# A nanobody against a helix and a strand edge of a SAF domain-containing protein

A site that places a hydrophobic helix beside the edge of a β-strand poses two chemical problems. The helix needs nonpolar partners of matching shape, while the strand needs hydrogen bonds at the proper distances and angles. A nanobody faced both on a SAF domain-containing protein from unclassified Candidatus Rokubacteria.

The target sequence, possibly one domain of the protein, was: MAAVLHLLKGADVSLPLTVIAQEVRAGDDVTVALLPGAPTPAALPAGVLVRRVGADLSCGQLLDLVFAADRVVTW

The starting nanobody was: EVQLVESGGGLVQAGGSLRLFCAASGFTGDNHIDSWLRQAPGKRREWVALILDDDITMYADSVKDRFTISRDNAKNTVSLQMNSLKPEDTAIYFCARKPLEQGYYDGRNYHYWGQGTQVTVSS

Co-folded model of the target and the binder:
């Protein structure tokens, strides 16, 4: 079980959703952070935490997530 | 070996300016989150600023509009321009870097901190 943070910048989420689904099935703790301008994905698996940078996360809160995660992935 | 080394700290009067530098060496990728944090005596560490690989920046409310983070990838340096300094900005300042995975992952978890540089703002 790993803590994984995904940073989404753009609208094409087909590959990120595939990877996220694999991580959830593997029992990982998955959080998605939406960078400014990123649309909200329609089809995230149950149990994935979604946070919007700026609205839900301050600079400090984002950095706390980044440095606590086992892996950080950008798309 | 991977290193982050801060420099540029010193003593400055309130209202003054100072520029901090973070020299990064030994990193093999070019996709990172870079950040500055600070710790004053008797206080918790606080995040000050961050910069992403496409130059998106964010700042703590306490330093917004006074501090500017920037990065020069050719020189592998991160900078923090600090203007309108106040005595409450007195702290040890650290840079930190978190490597990011693009499009897939390799399972490695690591992050790096420098040794810190002292900034003292006198009234």
């Amino acid at each position: 079980m790993a803590a994984v943070l995904h940073l989404l910048k753009g609208a094409d989420v087909s590959l990120p959703l595939t990877v996220i689904a694999q991580e959830v099935r593997a029992g990982d703790d998955v959080t998605v952070a939406l960078l400014p301008g990123a649309p909200t994905p329609a089809a995230l698996p149950a149990g994935v935490l979604v946070r919007r940078v700026g609205a839900d996360l301050s600079c400090g809160q984002l950095l706390d997530l980044v440095f606590a995660a086992d892996r950080v992935v950008t798309w | 070996e991977v290193q982050l080394v801060e420099s540029g700290g010193g003593l400055v009067q309130a209202g003054g300016s100072l520029r901090l530098f973070c020299a990064a060496s030994g990193f093999t990728g070019d996709n990172h989150i870079d950040s500055w944090l600070r710790q004053a005596p008797g206080k918790r560490r606080e995040w000050v600023a961050l910069i992403l690989d496409d130059d998106i920046t964010m700042y703590a409310d306490s330093v917004k509009d006074r501090f500017t983070i920037s990065r020069d990838n050719a020189k592998n340096t991160v900078s923090l321009q600090m203007n309108s300094l106040k005595p409450e900005d007195t702290a040890i300042y650290f840079c930190a870097r978190k490597p990011l995975e693009q499009g897939y992952y390799d399972g490695r978890n690591y992050h790096y901190w420098g040794q810190g540089t002292q900034v003292t703002v006198s009234s």

Every structure and binding outcome described here was computed rather than measured. Residues are numbered sequentially along each chain, without an antibody numbering scheme.

In the starting model, the binder's framework Trp47 and CDR2 Leu50 covered the target helix around Leu63. In CDR3, Glu101 and Gly103 paired with the backbone of the target strand at Val72 and Thr74. Each variant made one swap in the running best, which at first was this starting design.

## CDR1 and CDR3 at the margins

The N31K variant showed unchanged predicted binding. Neither asparagine nor lysine at this CDR1 position held a steady contact with the target, so the added charge apparently had nothing to act on. Asn31 stayed.

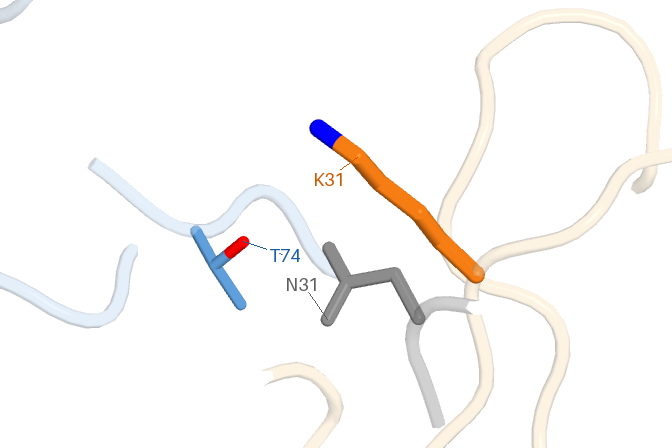
The N31K swap near target Thr74, with the old side chain gray, the new one orange and target residues blue, as in all the close-ups. The close-ups each come from a single predicted structure, whose polar contacts are dashed; the text counts only contacts that most of the models share.

The G107L swap reduced predicted affinity and was dropped. Gly107 in CDR3 had only grazed target Arg71, and with leucine the binder could not be placed reliably. Glycine permits tight turns and takes little room, either of which may have mattered, but there were no dependable new contacts to show this.

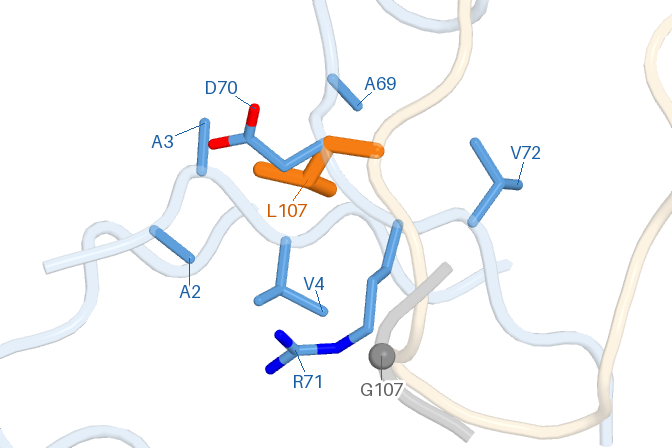
The G107L variant laid onto the earlier design's pose, beside target Ala2 to Val4 and Ala69 to Val72.

## The acidic pair in CDR2

D54T left the binder's modelled affinity about where it was. Asp54 had formed a salt bridge with target Lys9, whereas threonine simply rested against that lysine, and the bridge from binder Asp53 disappeared too. Such ion pairs may have been worth little, as is common where water competes for the charges. The swap was not kept.

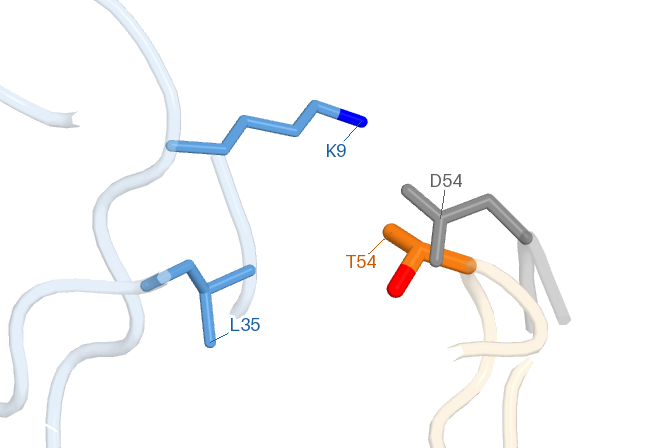
The D54T swap beside target Lys9 and Leu35.

## CDR3 from the helix to the strand

In the H111G variant, the binder's predicted hold on the target was far stronger. His111, near the end of CDR3, had lain against target Phe67, which glycine hardly reached. The gains came elsewhere in the loop: the backbone of Tyr105 hydrogen-bonded to target Arg71, Arg108 formed a salt bridge with target Asp70, and Asn109 paired its backbone with that of Asp70.

Removing the histidine ring plausibly gave CDR3 the room or freedom to settle against the target, trading one local contact for several polar ones. This variant became the running best.

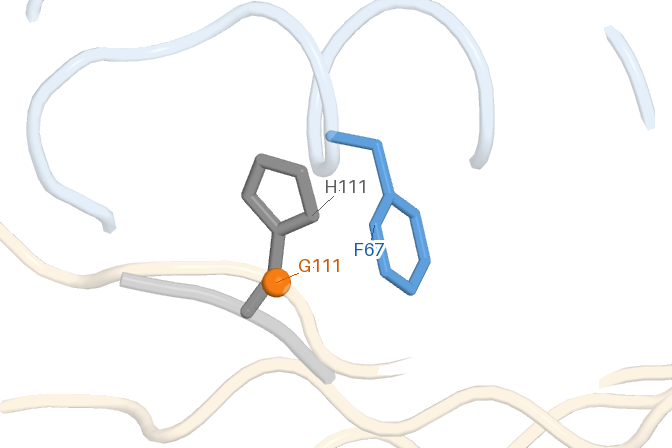
The H111G swap beside target Phe67.

The D106T variant was expected to bind about as well as the running best. Aspartate and threonine alike only brushed target Arg71. An acid near an arginine can look like a useful pair, but no salt bridge had been there to lose. Asp106 remained.

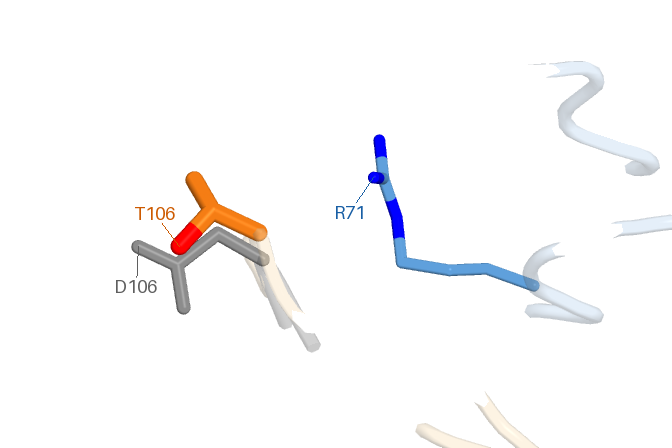
The D106T swap beside target Arg71.

For Q102V, the computed effect was inconsequential. Gln102 had lightly touched target Val73 and Thr74, and valine kept only a faint contact with Thr74. Although its neighbours paired with the strand, this side chain seemed to contribute little. The running best stood.

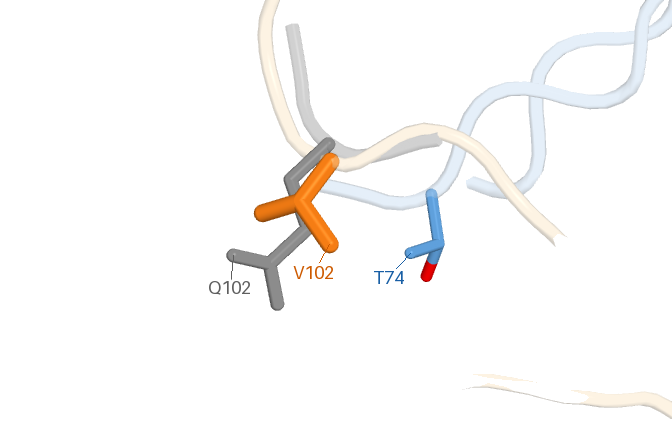
The Q102V swap beside target Thr74.

The Y104P variant showed better predicted binding. Tyr104 had leaned on target Val19, whereas proline sat against Trp75 at the end of the target strand. Further along the binder, Tyr105 gained contact with target Val73, and the backbones of Asp106 and Gly107 both hydrogen-bonded to Arg71.

Proline fits well against aromatic rings and restricts its own backbone, so it may have both anchored and shaped the loop. The variant, now carrying H111G and Y104P, became the running best.

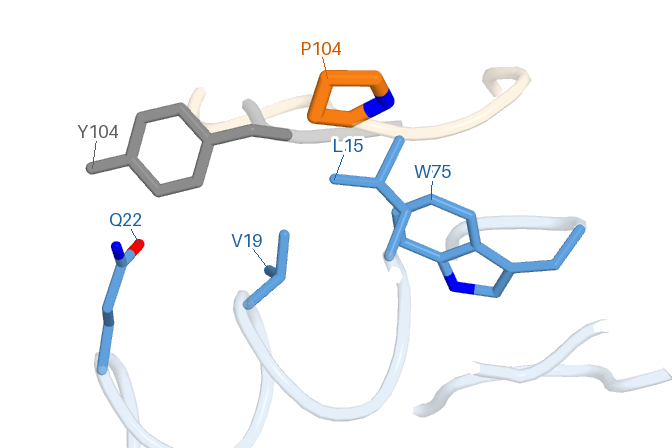
The Y104P swap among target Leu15, Val19, Gln22 and Trp75.

The N109Q swap lowered predicted affinity. Asn109 had paired its backbone with target Asp70, lain against Arg71 and hydrogen-bonded through its side chain to the backbone of Val72. Glutamine kept only the Asp70 pairing, and some packing elsewhere was lost, including that of binder Tyr105 on Arg71. One extra methylene probably carried the amide past its partner. Asn109 was retained.

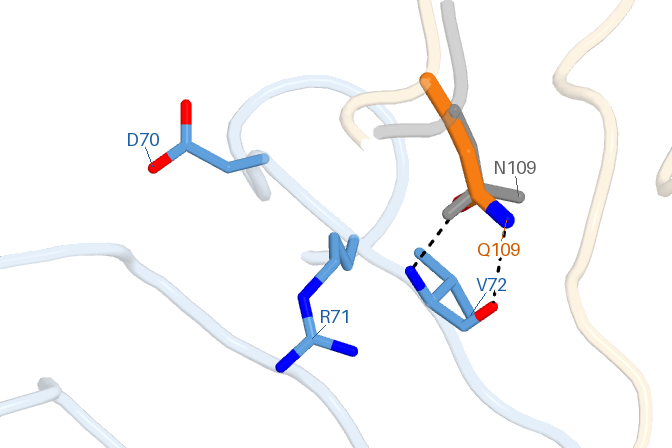
The N109Q swap beside target Asp70, Arg71 and Val72.

## CDR2 beside a target loop

What I56H did to this binder was to lower its computed affinity. Ile56 had rested on target Leu35, while histidine met Pro36 instead. Binder Lys98 gained contact with target Val72, but binder Leu52 left Leu7, Ile33 left Leu63, and Asn31 lost a hydrogen bond that it had by then formed with Thr74. An aliphatic side chain appeared to suit the target's leucine better than a polar ring did, and Ile56 stayed.

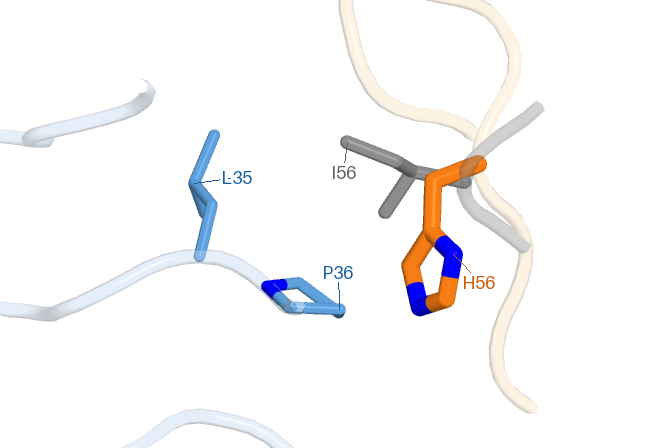
The I56H swap beside target Leu35 and Pro36.

## CDR3 along the strand edge

In the Y105G variant, the binder's modelled hold was weaker. Glycine preserved the backbone hydrogen bond to target Arg71 but lost the tyrosine's packing against Arg71 and Val73. The bonds from binder Asp106 and Gly107 to Arg71 also vanished. Binder Glu101 gained contacts, including a salt bridge with Arg71, without making up the difference. Replacing a large ring with a flexible glycine may have loosened this stretch, and the swap was discarded.

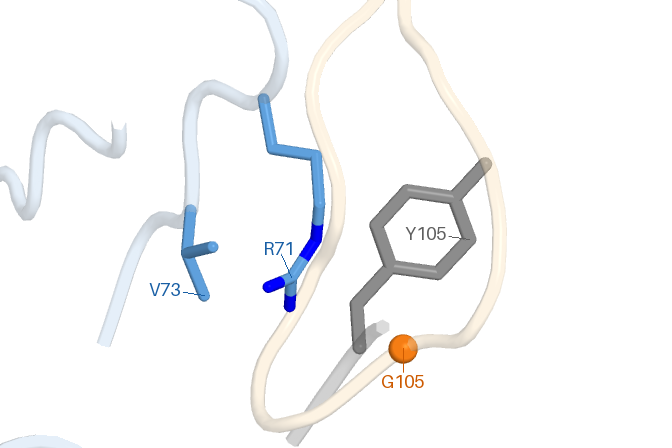
The Y105G swap beside target Arg71 and Val73.

The E101S variant was predicted to bind about as avidly as the running best. Serine kept the backbone pairing with target Val72 and Thr74, which needs no particular side chain, and added contact with Val73 and another bond to Thr74. Binder Pro104 reached target Leu15, while Tyr105 lost its packing and Asp106 its bond to Arg71. The gains may have offset the losses, or those lost contacts may have mattered only modestly. Glu101 remained.

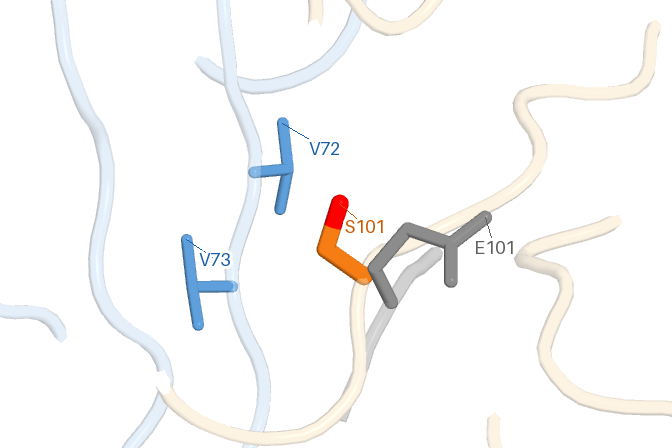
The E101S swap beside target Val72 and Val73.

## The hydrophobic face of the helix

The computed verdict on L50P was unfavourable. Leu50 in CDR2 had covered target Cys59, Leu62 and Leu63, and the shorter proline no longer reached Leu62. Binder Asn31, Ile33 and Leu52 each lost a contact, although a few new ones appeared elsewhere. Proline probably filled this nonpolar site less completely, and its lack of a backbone NH may have disturbed the binder's local structure. Leu50 was kept.

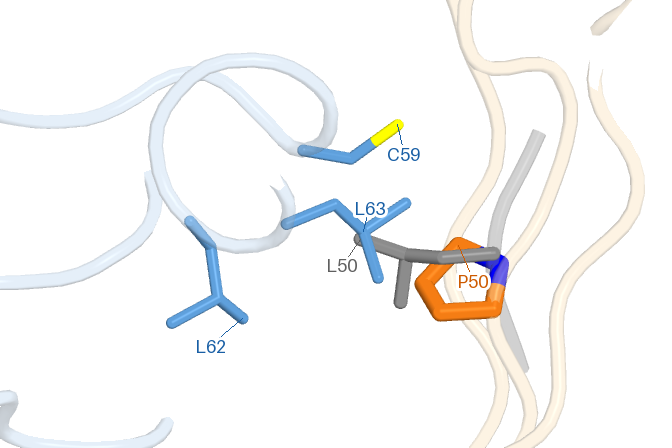
The L50P swap against target Cys59, Leu62 and Leu63.

## Around the two ends of the strand

The P104V variant showed poorer predicted binding and was set aside. Valine scarcely touched target Trp75, where proline had packed, and the backbone bonds from binder Asp106 and Gly107 to Arg71 were lost. Of tyrosine, proline and valine, only proline supported those two bonds. That suggested a role for its ring and backbone restraint beyond simple hydrophobicity.

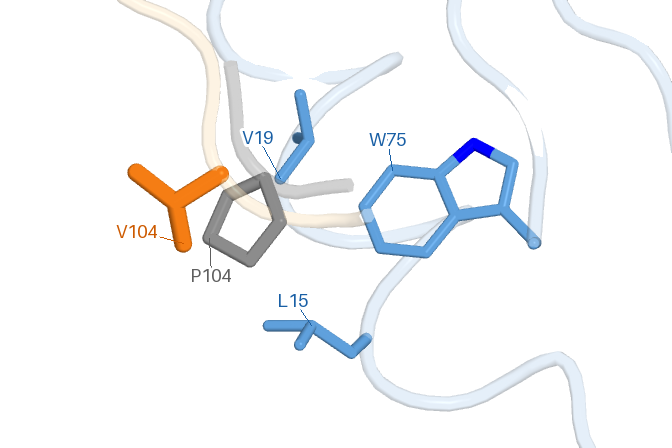
The P104V swap among target Leu15, Val19 and Trp75.

The N31Q swap in CDR1 reduced modelled affinity, although glutamine hydrogen-bonded to target Thr74 as asparagine had. Elsewhere, some packing was gained, but binder Leu52 parted from target Leu7, and Asp106 and Asn109 lost contacts with Arg71. The local contact did not explain the result. Asn31 stayed.

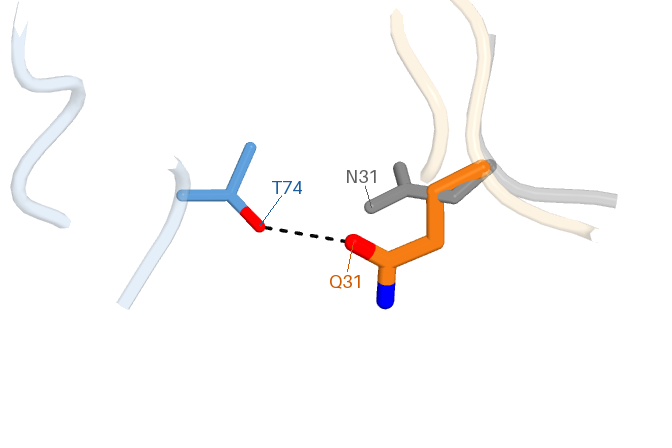
The N31Q swap beside target Thr74.

R108N lowered the binder's predicted affinity. Arg108 in CDR3 had formed a salt bridge with target Asp70, whereas the short, neutral asparagine found no lasting partner. The backbone bonds from binder Asp106 and Gly107 to Arg71 went as well. Unlike the bridges to target Lys9, this one seemed to help hold a neighbouring stretch of backbone in place. Arg108 was retained.

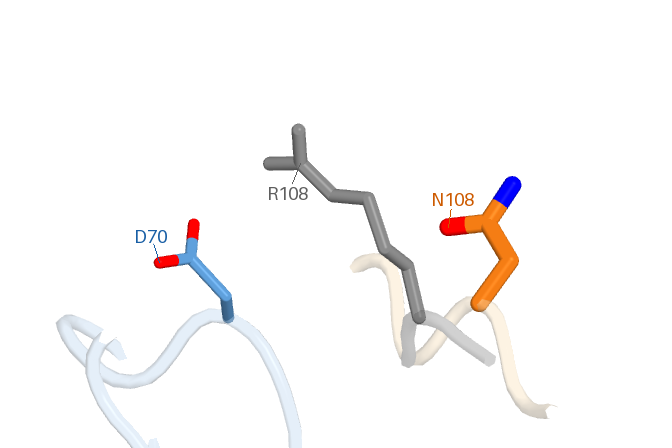
The R108N swap beside target Asp70.

In the N31I variant, the binder's predicted hold was essentially unchanged, and the swap was not adopted. Isoleucine gave up the hydrogen bond to target Thr74 and only skimmed that residue. Since glutamine had kept the bond and fared worse, the bond itself was unlikely to decide the outcome at this position.

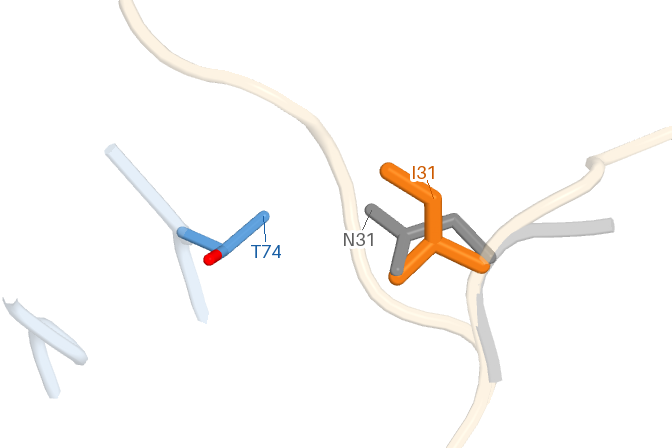
The N31I swap beside target Thr74.

## The junction of helix and loop

The K98R variant was expected to bind less avidly than the running best. Lys98, at the base of CDR3, had hydrogen-bonded to the backbone of target Val66 and Ala69 while lying against Val66 and Phe67. A positive charge generally suits the free carbonyls at the end of a helix.

Arginine kept those contacts and added a bond to the Asp70 backbone and packing on Val72, while binder Glu101 gained a salt bridge with Arg71. However, binder Asn31, Ile33 and Leu52 lost their contacts with target Thr74, Leu63 and Leu7, respectively. The larger group may have shifted the binder, enriching one spot at the expense of the overall fit. Lys98 remained.

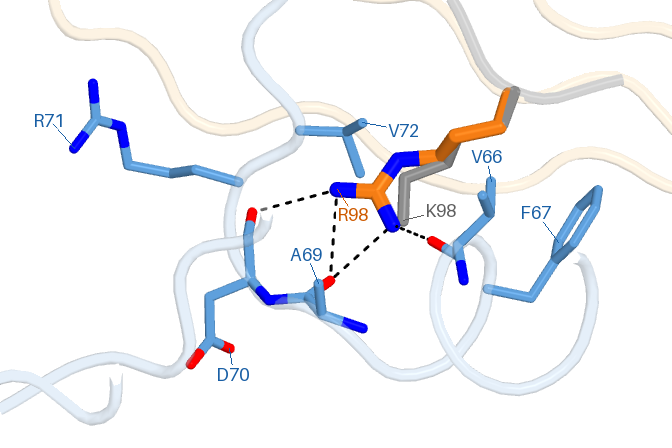
The K98R swap among target Val66, Phe67 and Ala69 to Val72.

## The interface as a whole

The best design carried H111G and Y104P. It was predicted to bind far better than the starting nanobody, and its interface was modelled with confidence.

Its sequence was: EVQLVESGGGLVQAGGSLRLFCAASGFTGDNHIDSWLRQAPGKRREWVALILDDDITMYADSVKDRFTISRDNAKNTVSLQMNSLKPEDTAIYFCARKPLEQGPYDGRNYGYWGQGTQVTVSS

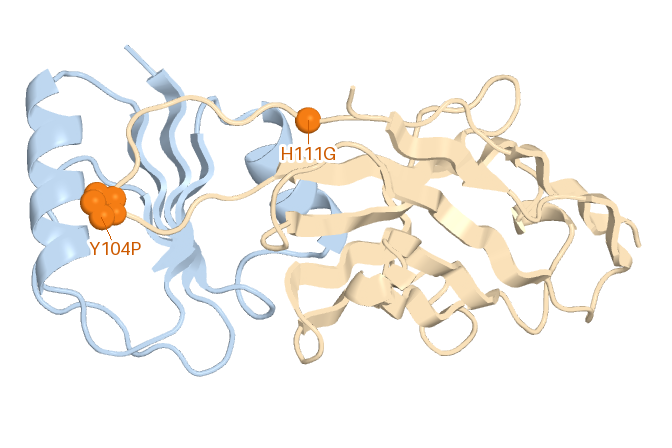
The whole final complex, with the target pale blue, the binder pale orange and the side chains changed from the start as orange spheres.

On the target helix, the predictions favoured a broad nonpolar cover, supplied chiefly by binder Ile33, Trp47, Leu50, Met58, Ala96 and Trp113, with Leu52 and Ile56 extending it to target Leu35. Only two of these positions were varied: leucine was preferred to proline at 50, and isoleucine to histidine at 56. At the helix end, lysine was preferred to arginine at binder position 98.

Along the strand, the predictions favoured a CDR3 shaped to bring its backbone against target Asp70 to Thr74. In the binder, that meant glycine at 111 and 107, proline at 104, tyrosine rather than glycine at 105, a long positive side chain at 108 and the short amide of asparagine at 109. Positions 54, 101, 102 and 106 tolerated the swaps tried, while 31 gave mixed results.

The predictions argued against adding bulk at those glycines, lengthening polar side chains that already reached their partners, and loosening the CDR3 backbone around target Arg71. They favoured side chains that let the whole loop lie against the target, even when those side chains made little contact themselves.